# Side-chain chemistry at the interface of a nanobody and a sea cucumber V-set domain

A protein surface that mixes aromatic rings with charged groups poses a chemical dilemma: covering the rings displaces water profitably, but covering a polar group is costly unless it receives a new partner. Such a site lies on an immunoglobulin V-set domain-containing protein from *Holothuria leucospilota*, the target considered here. The binder is a nanobody of 120 residues.

Target sequence: MCEHRQYLELGKSGIISCSFQEGFFGVFWFNTTNYRSEEPILHFTQSSKTGVGYTSGEYDVLENGSLVIINVTFQHETSFTVAYFQSQRDAALYYDVKVVVLGR

Starting nanobody sequence: QVQLQESGGGLVQAGGSLRLSCAASGSLDDYDAVGWYRQAPGKEREQVAGILSFGYPIYADSVKGRFTISRDNDTVYLQMNSLKPEDTAVYYCAAEIFRRGDNPESKTYWGQGTQVTVSS

Predicted structure:
């Protein structure tokens, strides 16, 4: 479960928080709602982290599957999608999250 | 709706290989996943392998290292190596739309199935 709207502070590290069941198989994060035509920015499966958003240092992921935005900018004020797999045998469950960036 | 047609099933000896093909009548880009399930007599249908819309493959533990799923446009393949008698089943191609957290239910479109029989 991810709250549909989350508020992050400009110029700080921010977390898009989700409540996933412990022991999940994996999550795939997208910085768009048009996920079928895009590659994920970050994959987190079986404790392995991959993806251009991770290797570039723009994003990280917590062990609970929540997305970390290392340095929040107004470019991050967009809708993200996460594909969540509780197990390899289950269909994924998708959540969309609108990020609102709070300025000073 | 997509129509799916499997081919490549048959009888093979243990240790042998088969390559299954699934041809789609429409674009598989409209689905969250495409792949293969199997059902042996008296058992529930189970996922064997799938490819997510962004190219990530998923395998059942029982087939990891032996089976390889691949996709070329609107055709999905399953290369099955080191086959065991326990792999005997009807194999179904499937195209899936996953549910979202705010509910509609998932939808799966099935092929007709192809029999794979592995003799000892």
């Amino acid at each position: 479960m991810c709250e549909h709207r989350q508020y992050l502070e400009l110029g700080k590290s921010g977390i898009i928080s989700c409540s996933f069941q412990e022991g999940f198989f994996g999550v795939f994060w997208f910085n768009t709602t048009n996920y079928r035509s895009e590659e994920p920015i970050l994959h987190f499966t079986q404790s392995s982290k991959t993806g251009v958003g991770y290797t570039s240092g723009e994003y990280d992921v917590l062990e609970n599957g929540s997305l970390v935005i290392i340095n929040v900018t107004f470019q991050h004020e967009t809708s993200f999608t996460v594909a969540y797999f509780q197990s390899q045998r289950d269909a994924a469950l998708y959540y969309d999250v609108k990020v609102v960036v709070l300025g000073r | 709706q997509v129509q799916l047609q499997e081919s490549g099933g048959g009888l093979v000896q243990a240790g042998g290989s088969l390559r299954l093909s699934c041809a789609a009548s429409g674009s598989l880009d409209d689905y969250d996943a495409v792949g293969w399930y199997r059902q042996a007599p008296g058992k529930e249908r189970e996922q064997v392998a799938g490819i997510l819309s962004f190219g990530y493959p998923i395998y059942a533990d029982s087939v990891k290292g032996r089976f390889t799923i691949s996709r070329d446009n609107d055709t999905v393949y399953l290369q099955m190596n080191s086959l065991k008698p326990e792999d005997t089943a009807v194999y179904y191609c499937a195209a899936e739309i996953f549910r979202r957290g705010d509910n509609p239910e998932s939808k799966t479109y099935w092929g007709q199935g192809t029999q794979v029989t592995v003799s000892s």

Residues are numbered sequentially along each chain, not by an antibody convention. All structures and effects on binding are computational predictions, not measurements. Each mutant is built on, and compared with, the best design so far, called the template. The first template is the starting nanobody, which has no reliably modelled binding mode.

## 1. F54W

F54W is predicted to be favorable for binding. A defined complex now emerges, with the CDR2 tryptophan lying against target F28 and F30, on the strands, and P40, in a loop. The larger indole ring plausibly anchors the nanobody on this hydrophobic patch. The mutant becomes the template.

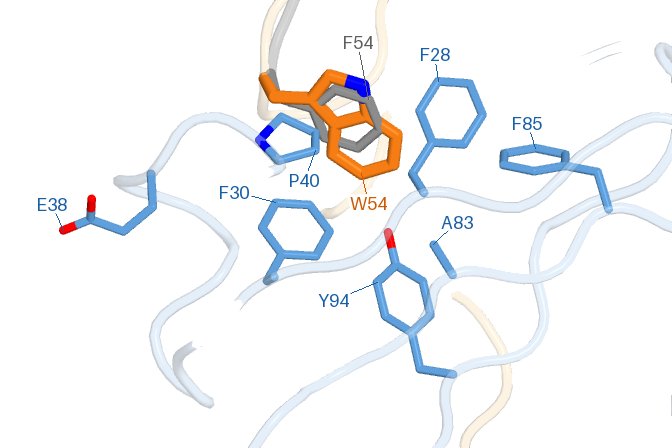
F54W with target F28, F30, P40 and their neighbors, showing the old side chain in gray, the new one in orange and target residues in blue. Throughout, dashed lines are the polar contacts of just the one model drawn; some don't hold up in repeat predictions, and the text doesn't count them.

## 2. S53W/F98M

The complex bearing S53W/F98M is likely much looser than that of the template. Binder S53, in CDR2, had rested against target R36, and F98, in CDR3, against target A91, A92 and Y94. No dependable placement remains. Tryptophan may crowd the arginine, or methionine may substitute poorly for a flat ring; the two effects cannot be separated.

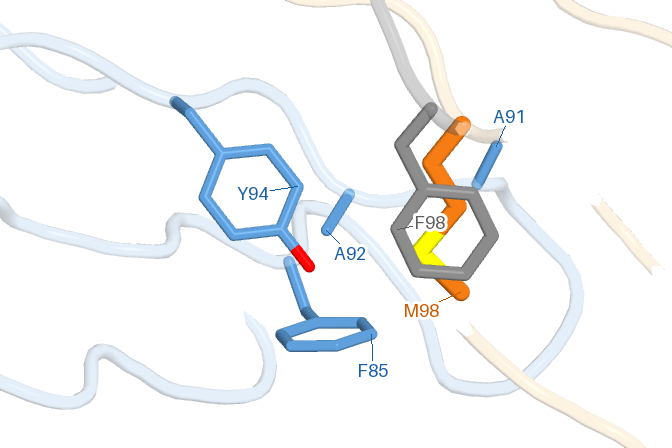
F98M with target F85, A91, A92 and Y94.

## 3. D32P/F98I

The expected effect of D32P/F98I on affinity is strongly detrimental, and the binding mode becomes uncertain. In the template, D32 of CDR1 forms a salt bridge with target R36, hydrogen-bonds to Y35 and packs against Y35 and Y94. Proline can supply neither polar interaction, although the loss of the binder's F98 ring may also contribute.

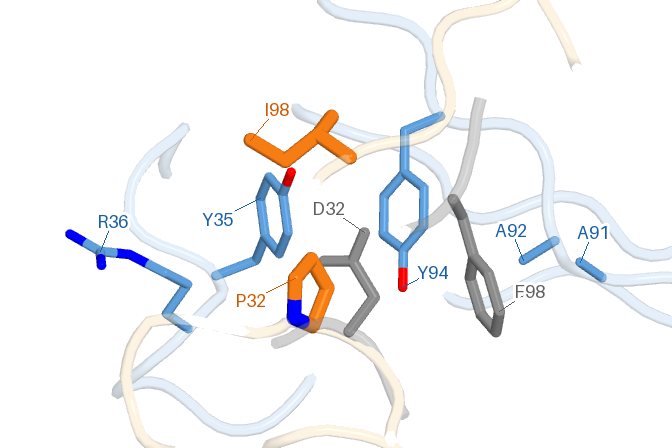
F98I and D32P with target Y35, R36, A91, A92 and Y94.

## 4. L52Y/R100H

Next to the template, L52Y/R100H is predicted to bind far better. In CDR2, tyrosine keeps the leucine's contact with target F85 and reaches A92, hydrogen-bonding to its backbone. In CDR3, arginine had offered a salt bridge to target D96 and a hydrogen bond to Y35; histidine instead hydrogen-bonds to D96 and packs against Y35, Y94 and D96.

Binder Y56 also gains target F85, while binder I58 and F98 release target Q88 and A92, respectively. Both new rings combine packing with a polar bond, which may explain the gain, and both are carried forward.

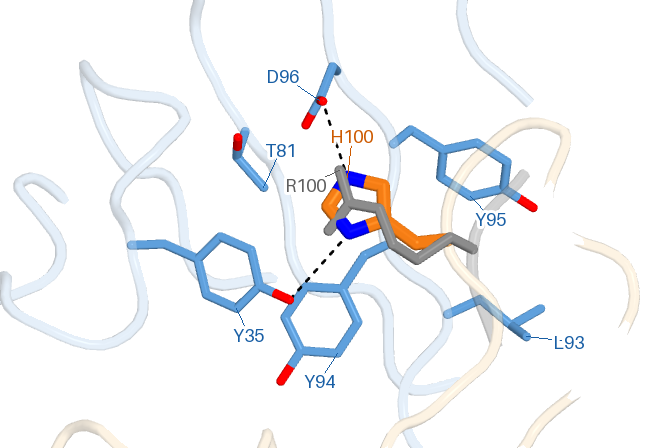
R100H with target Y35, Y94, D96 and neighboring residues.

## 5. Y56L/H100R

Y56L/H100R shifts predicted binding sharply downward. Y56, in CDR2, spans target F28 and F85, whereas leucine reaches only F28. Arginine at binder position 100 recovers its salt bridge with target D96 and hydrogen bond to Y35, but loses the histidine's packing on both. The restored charge pair evidently cannot offset the combined loss of two rings.

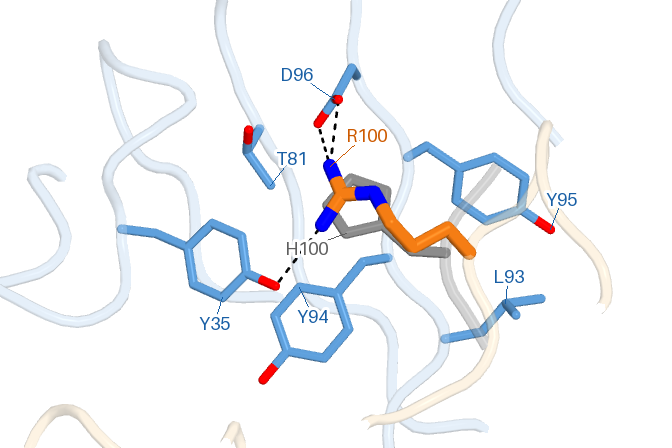
H100R with target Y35, Y94, D96 and neighboring residues.

## 6. R99G

Relative to the template, R99G is expected to make the nanobody a much poorer binder. Glycine preserves the main-chain hydrogen bond from CDR3 to target Y94 but gives up the arginine's packing on L93.

The disturbance spreads: binder Y52 loses target A92, binder D32 switches its hydrogen bond from target Y35 to Y94, and binder F98 settles against target F85 and A92. In this template, the arginine appears to help hold the neighboring contacts in place.

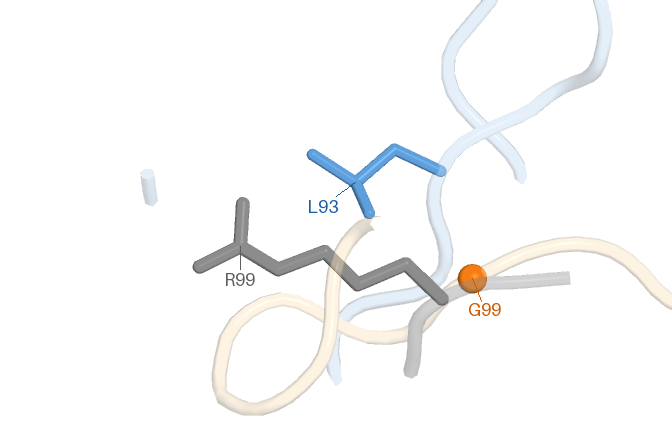
R99G with target L93.

## 7. D29E/Y52F

D29E/Y52F is predicted to be highly unfavorable for binding. Binder position 29, in CDR1, only grazes target R36 with either acid. Phenylalanine at position 52 retains target F85 but loses A92, including the backbone hydrogen bond. Binder F98 moves onto A92, and binder Y56 leaves target F85. The missing hydroxyl is the likelier cause, although it is not tested alone.

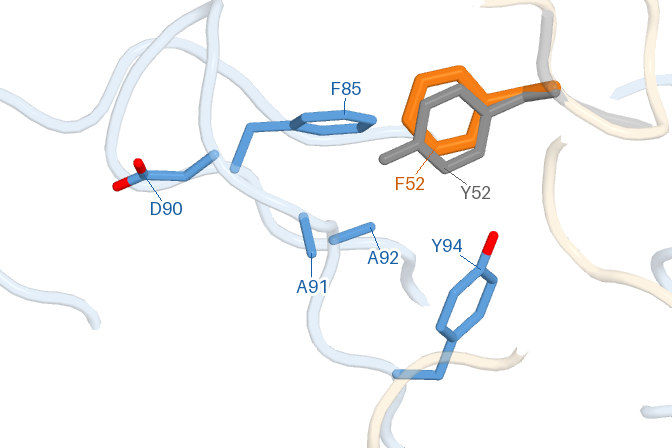
Y52F with target F85, A92 and neighboring residues.

## 8. W54I/F98Y

With W54I/F98Y, the complex is likely far looser, and no convincing arrangement is found. In the template, binder W54 covers target F28, F30, P40, A83, F85 and Y94, a surface that isoleucine is probably too small to span. The hydroxyl added to binder F98, beside target A91 and Y94, may carry its own cost.

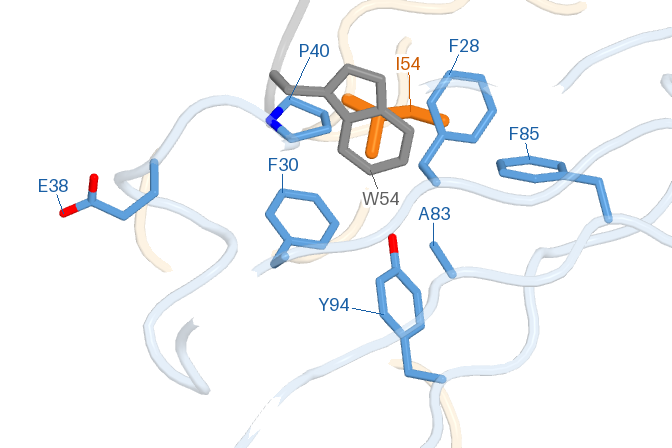
W54I with target F28, F30, P40, A83, F85 and Y94.

## 9. Y52P

The computed effect of Y52P on affinity is severely detrimental, leaving the nanobody without a settled position. Proline removes both the ring that meets target F85 and the hydroxyl that reaches the A92 backbone. Its constrained geometry may also distort CDR2.

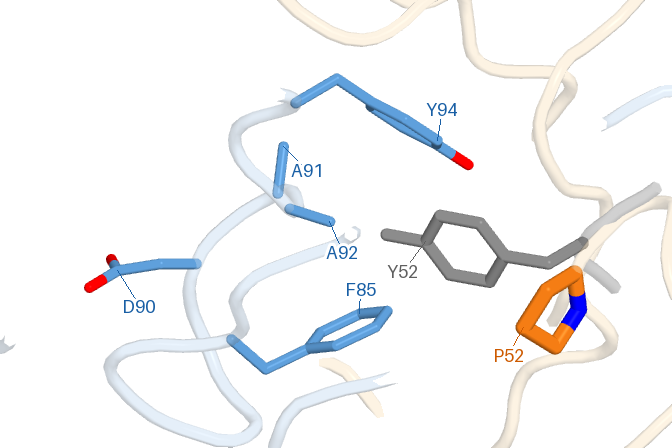
Y52P with target F85, A92 and neighboring residues.

## 10. I97N/F98L

Compared with the template, I97N/F98L is predicted to bind worse. In CDR3, asparagine turns the isoleucine's marginal contact with target R36 into a hydrogen bond, while leucine keeps the phenylalanine's partners, target A91 and Y94. These contacts do not explain the decline.

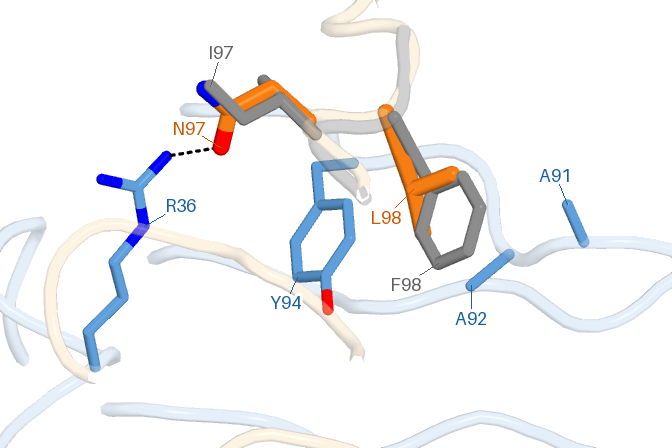
F98L and I97N with target R36, A91, A92 and Y94.

## 11. Y31F/Y56S

For Y31F/Y56S, predicted binding falls steeply, and the complex loses its defined geometry. Binder Y31, in CDR1, had only brushed target R36, whereas Y56 had packed against target F28 and F85. Serine cannot cover those rings, making it the more probable culprit, though the CDR1 hydroxyl could matter indirectly.

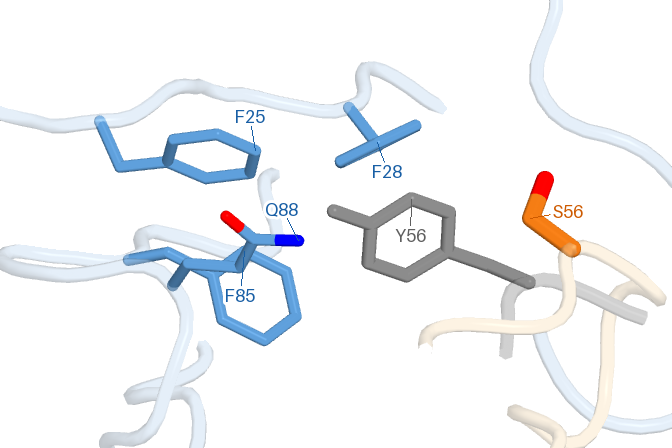
Y56S with target F25, F28, F85 and Q88.

## 12. W54F

W54F is expected to make the nanobody a poorer binder than the template. Phenylalanine still contacts target F28, F30, P40, A83 and F85, but falls short of Y94. This reversal of the first replacement suggests that a smaller ring can occupy the patch, while tryptophan fills it more completely.

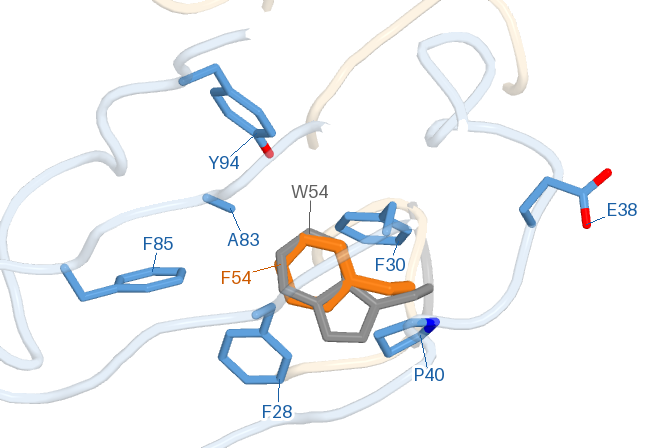
W54F with target F28, F30, P40, A83, F85 and Y94.

## 13. S53Q

S53Q is predicted to be very unfavorable for binding. The serine had packed against target R36; with glutamine, no trustworthy complex is obtained. Together with the earlier mutant containing S53W, this suggests that there is little room here for a larger side chain, even a polar one.

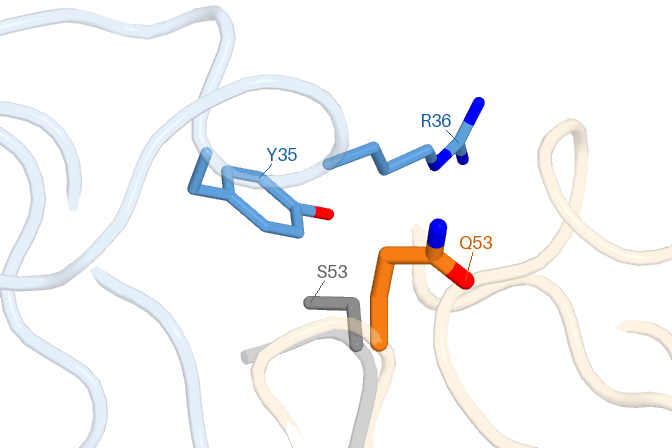
S53Q with target Y35 and R36.

## 14. F98N/R99G/P104Y

The complex bearing F98N/R99G/P104Y, all in CDR3, is likely tighter than that of the template. Asparagine gives up the phenylalanine's packing on target A91, retains Y94 and hydrogen-bonds to the A92 backbone. Glycine again loses target L93 while keeping the main-chain bond to Y94. Tyrosine lightly touches L93, whereas proline had no persistent contact.

R99G alone was strongly unfavorable in the predictions, so its effect appears to depend on its neighbors. Perhaps asparagine secures a loop that glycine loosens, but no single replacement can be credited. All three enter the template.

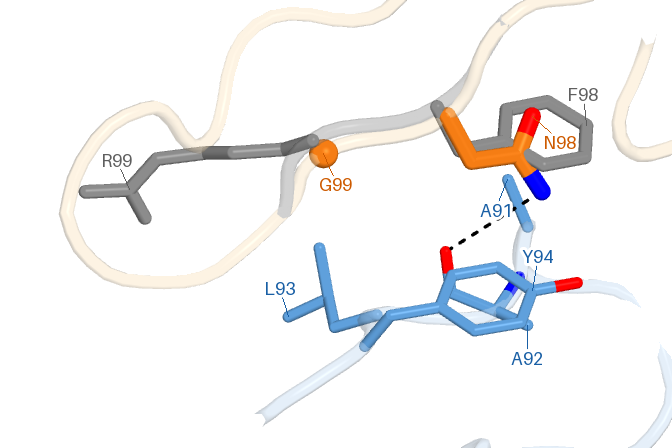
F98N and R99G with target A91, A92, L93 and Y94.

## 15. D32P/G99A

The expected effect of D32P/G99A on affinity is strongly detrimental, and the docking geometry is again unresolved. Proline removes the binder's polar links to target Y35 and R36. Alanine could in principle keep the glycine's main-chain bond to target Y94, so suspicion falls mainly on D32P, which this mutant shares with the third.

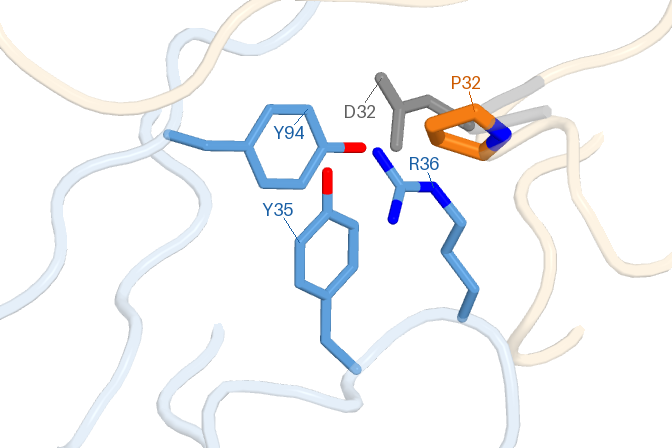
D32P with target Y35, R36 and Y94.

## 16. H100K/Y104M

Next to the template, H100K/Y104M is predicted to bind worse. Lysine retains packing on target Y35, Y94 and D96, but exchanges the histidine's hydrogen bonds to Y35 and D96 for a salt bridge with D96. Methionine rests more fully on target L93 than tyrosine did.

Binder D102 gains a hydrogen bond to the target M1 backbone, while binder G99 loses its main-chain bond to target Y94. Weakened backbone pairing may outweigh the added contacts.

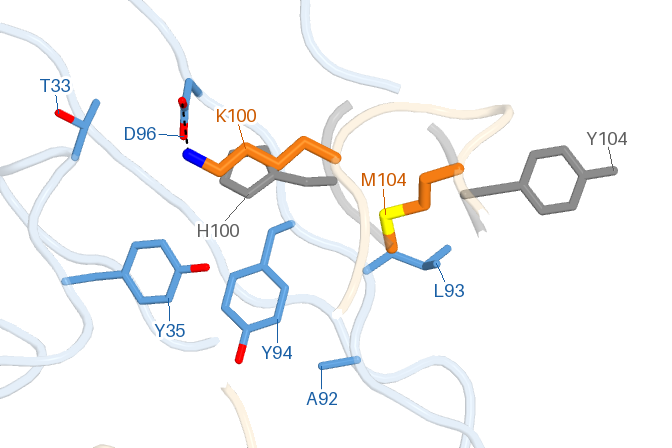
H100K and Y104M with target Y35, L93, Y94 and D96.

## 17. Y56F/E96Q

Y56F/E96Q moves predicted binding upward. Phenylalanine keeps target F28 and F85 and adds F25, suggesting that this aromatic cluster suits a ring without a hydroxyl. At binder position 96, in CDR3, glutamate had no stable contact; glutamine removes its charge and just reaches target A91.

The gain, which cannot be assigned to either replacement alone, comes despite the loss of binder W54's contact with target Y94 and binder H100's hydrogen bond to target Y35. Both replacements are retained.

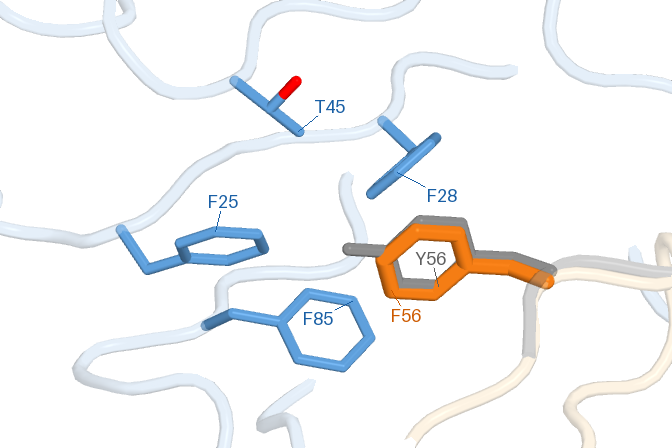
Y56F with target F25, F28, T45 and F85.

## 18. D32W

Relative to the template, D32W is expected to yield a far poorer binder, with no credible binding mode. Tryptophan places a bulky, neutral ring where a small carboxylate had paired with target R36 and Y35. This single replacement supports the importance of the aspartate, although lost charge and added bulk cannot be distinguished.

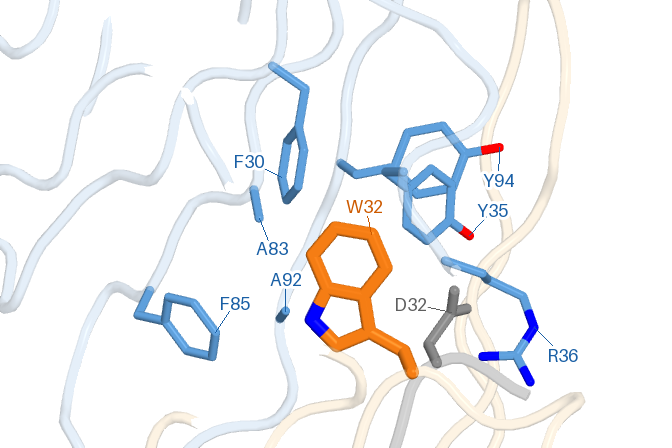
D32W with target Y35, R36, Y94 and neighboring residues.

## 19. Y52L/G99F

Y52L/G99F is predicted to be markedly unfavorable for binding. Phenylalanine at binder position 99 adds packing on target L93 and keeps the main-chain bond to Y94. Leucine at position 52 still touches target F85 but loses A92 and its hydrogen bond, and binder W54 and F56 both withdraw from F85. Tyrosine may therefore help to organize CDR2, though the bulkier residue 99 could also displace it.

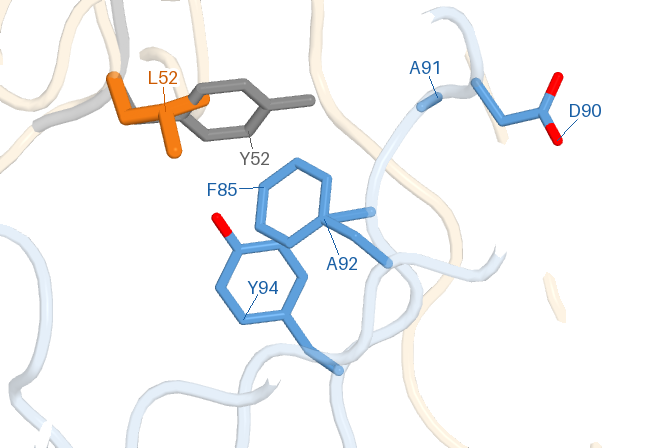
Y52L with target F85, A92 and neighboring residues.

## The resulting design and the requirements of the site

The best design overall is mutant 17, which carries L52Y/F54W/Y56F/E96Q/F98N/R99G/R100H/P104Y. It is predicted to bind far better than the starting nanobody, through a confidently modelled interface.

Final nanobody sequence: QVQLQESGGGLVQAGGSLRLSCAASGSLDDYDAVGWYRQAPGKEREQVAGIYSWGFPIYADSVKGRFTISRDNDTVYLQMNSLKPEDTAVYYCAAQINGHGDNYESKTYWGQGTQVTVSS

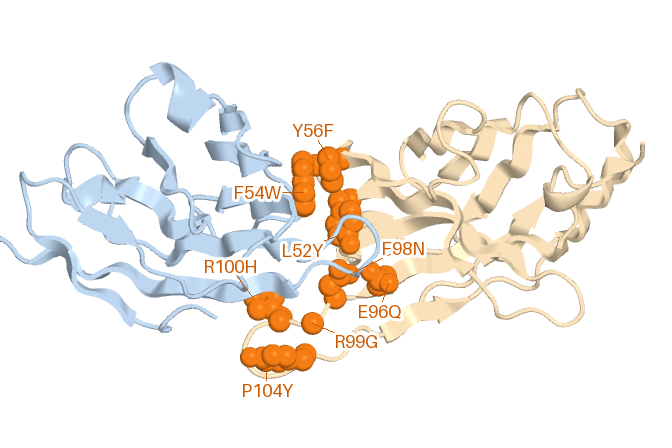
The whole final complex, with the target in pale blue, the binder in pale orange and side chains that differ from the start as orange spheres.

The predictions favor an aromatic CDR2 over the target's hydrophobic strands. Binder position 54 prefers tryptophan, covering target F28, F30, P40, A83 and F85, and position 56 is well served by phenylalanine against F25, F28 and F85. Position 52 appears to need tyrosine, whose ring meets target F85 while its hydroxyl reaches the A92 backbone.

Around this core, they favor compact, well-placed polar groups. Binder D32 pairs with target Y35 and R36, and binder S53 fits beside R36. In CDR3, N98 bonds to the target A92 backbone, G99 and G101 pair through their main chains with target Y94, and H100 packs against Y35 and Y94 while hydrogen-bonding to D96. At the periphery, the binder D30 backbone bonds to target R36, and framework K64 to target Q88.

The predictions discourage enlarging binder residue 53, replacing D32 with proline or tryptophan, and shrinking the CDR2 rings. Mutants that trade H100 for a salt bridge also fare worse, although each carries a second replacement. Glycine at position 99 is favored only alongside N98 and Y104, so it should not be introduced on its own.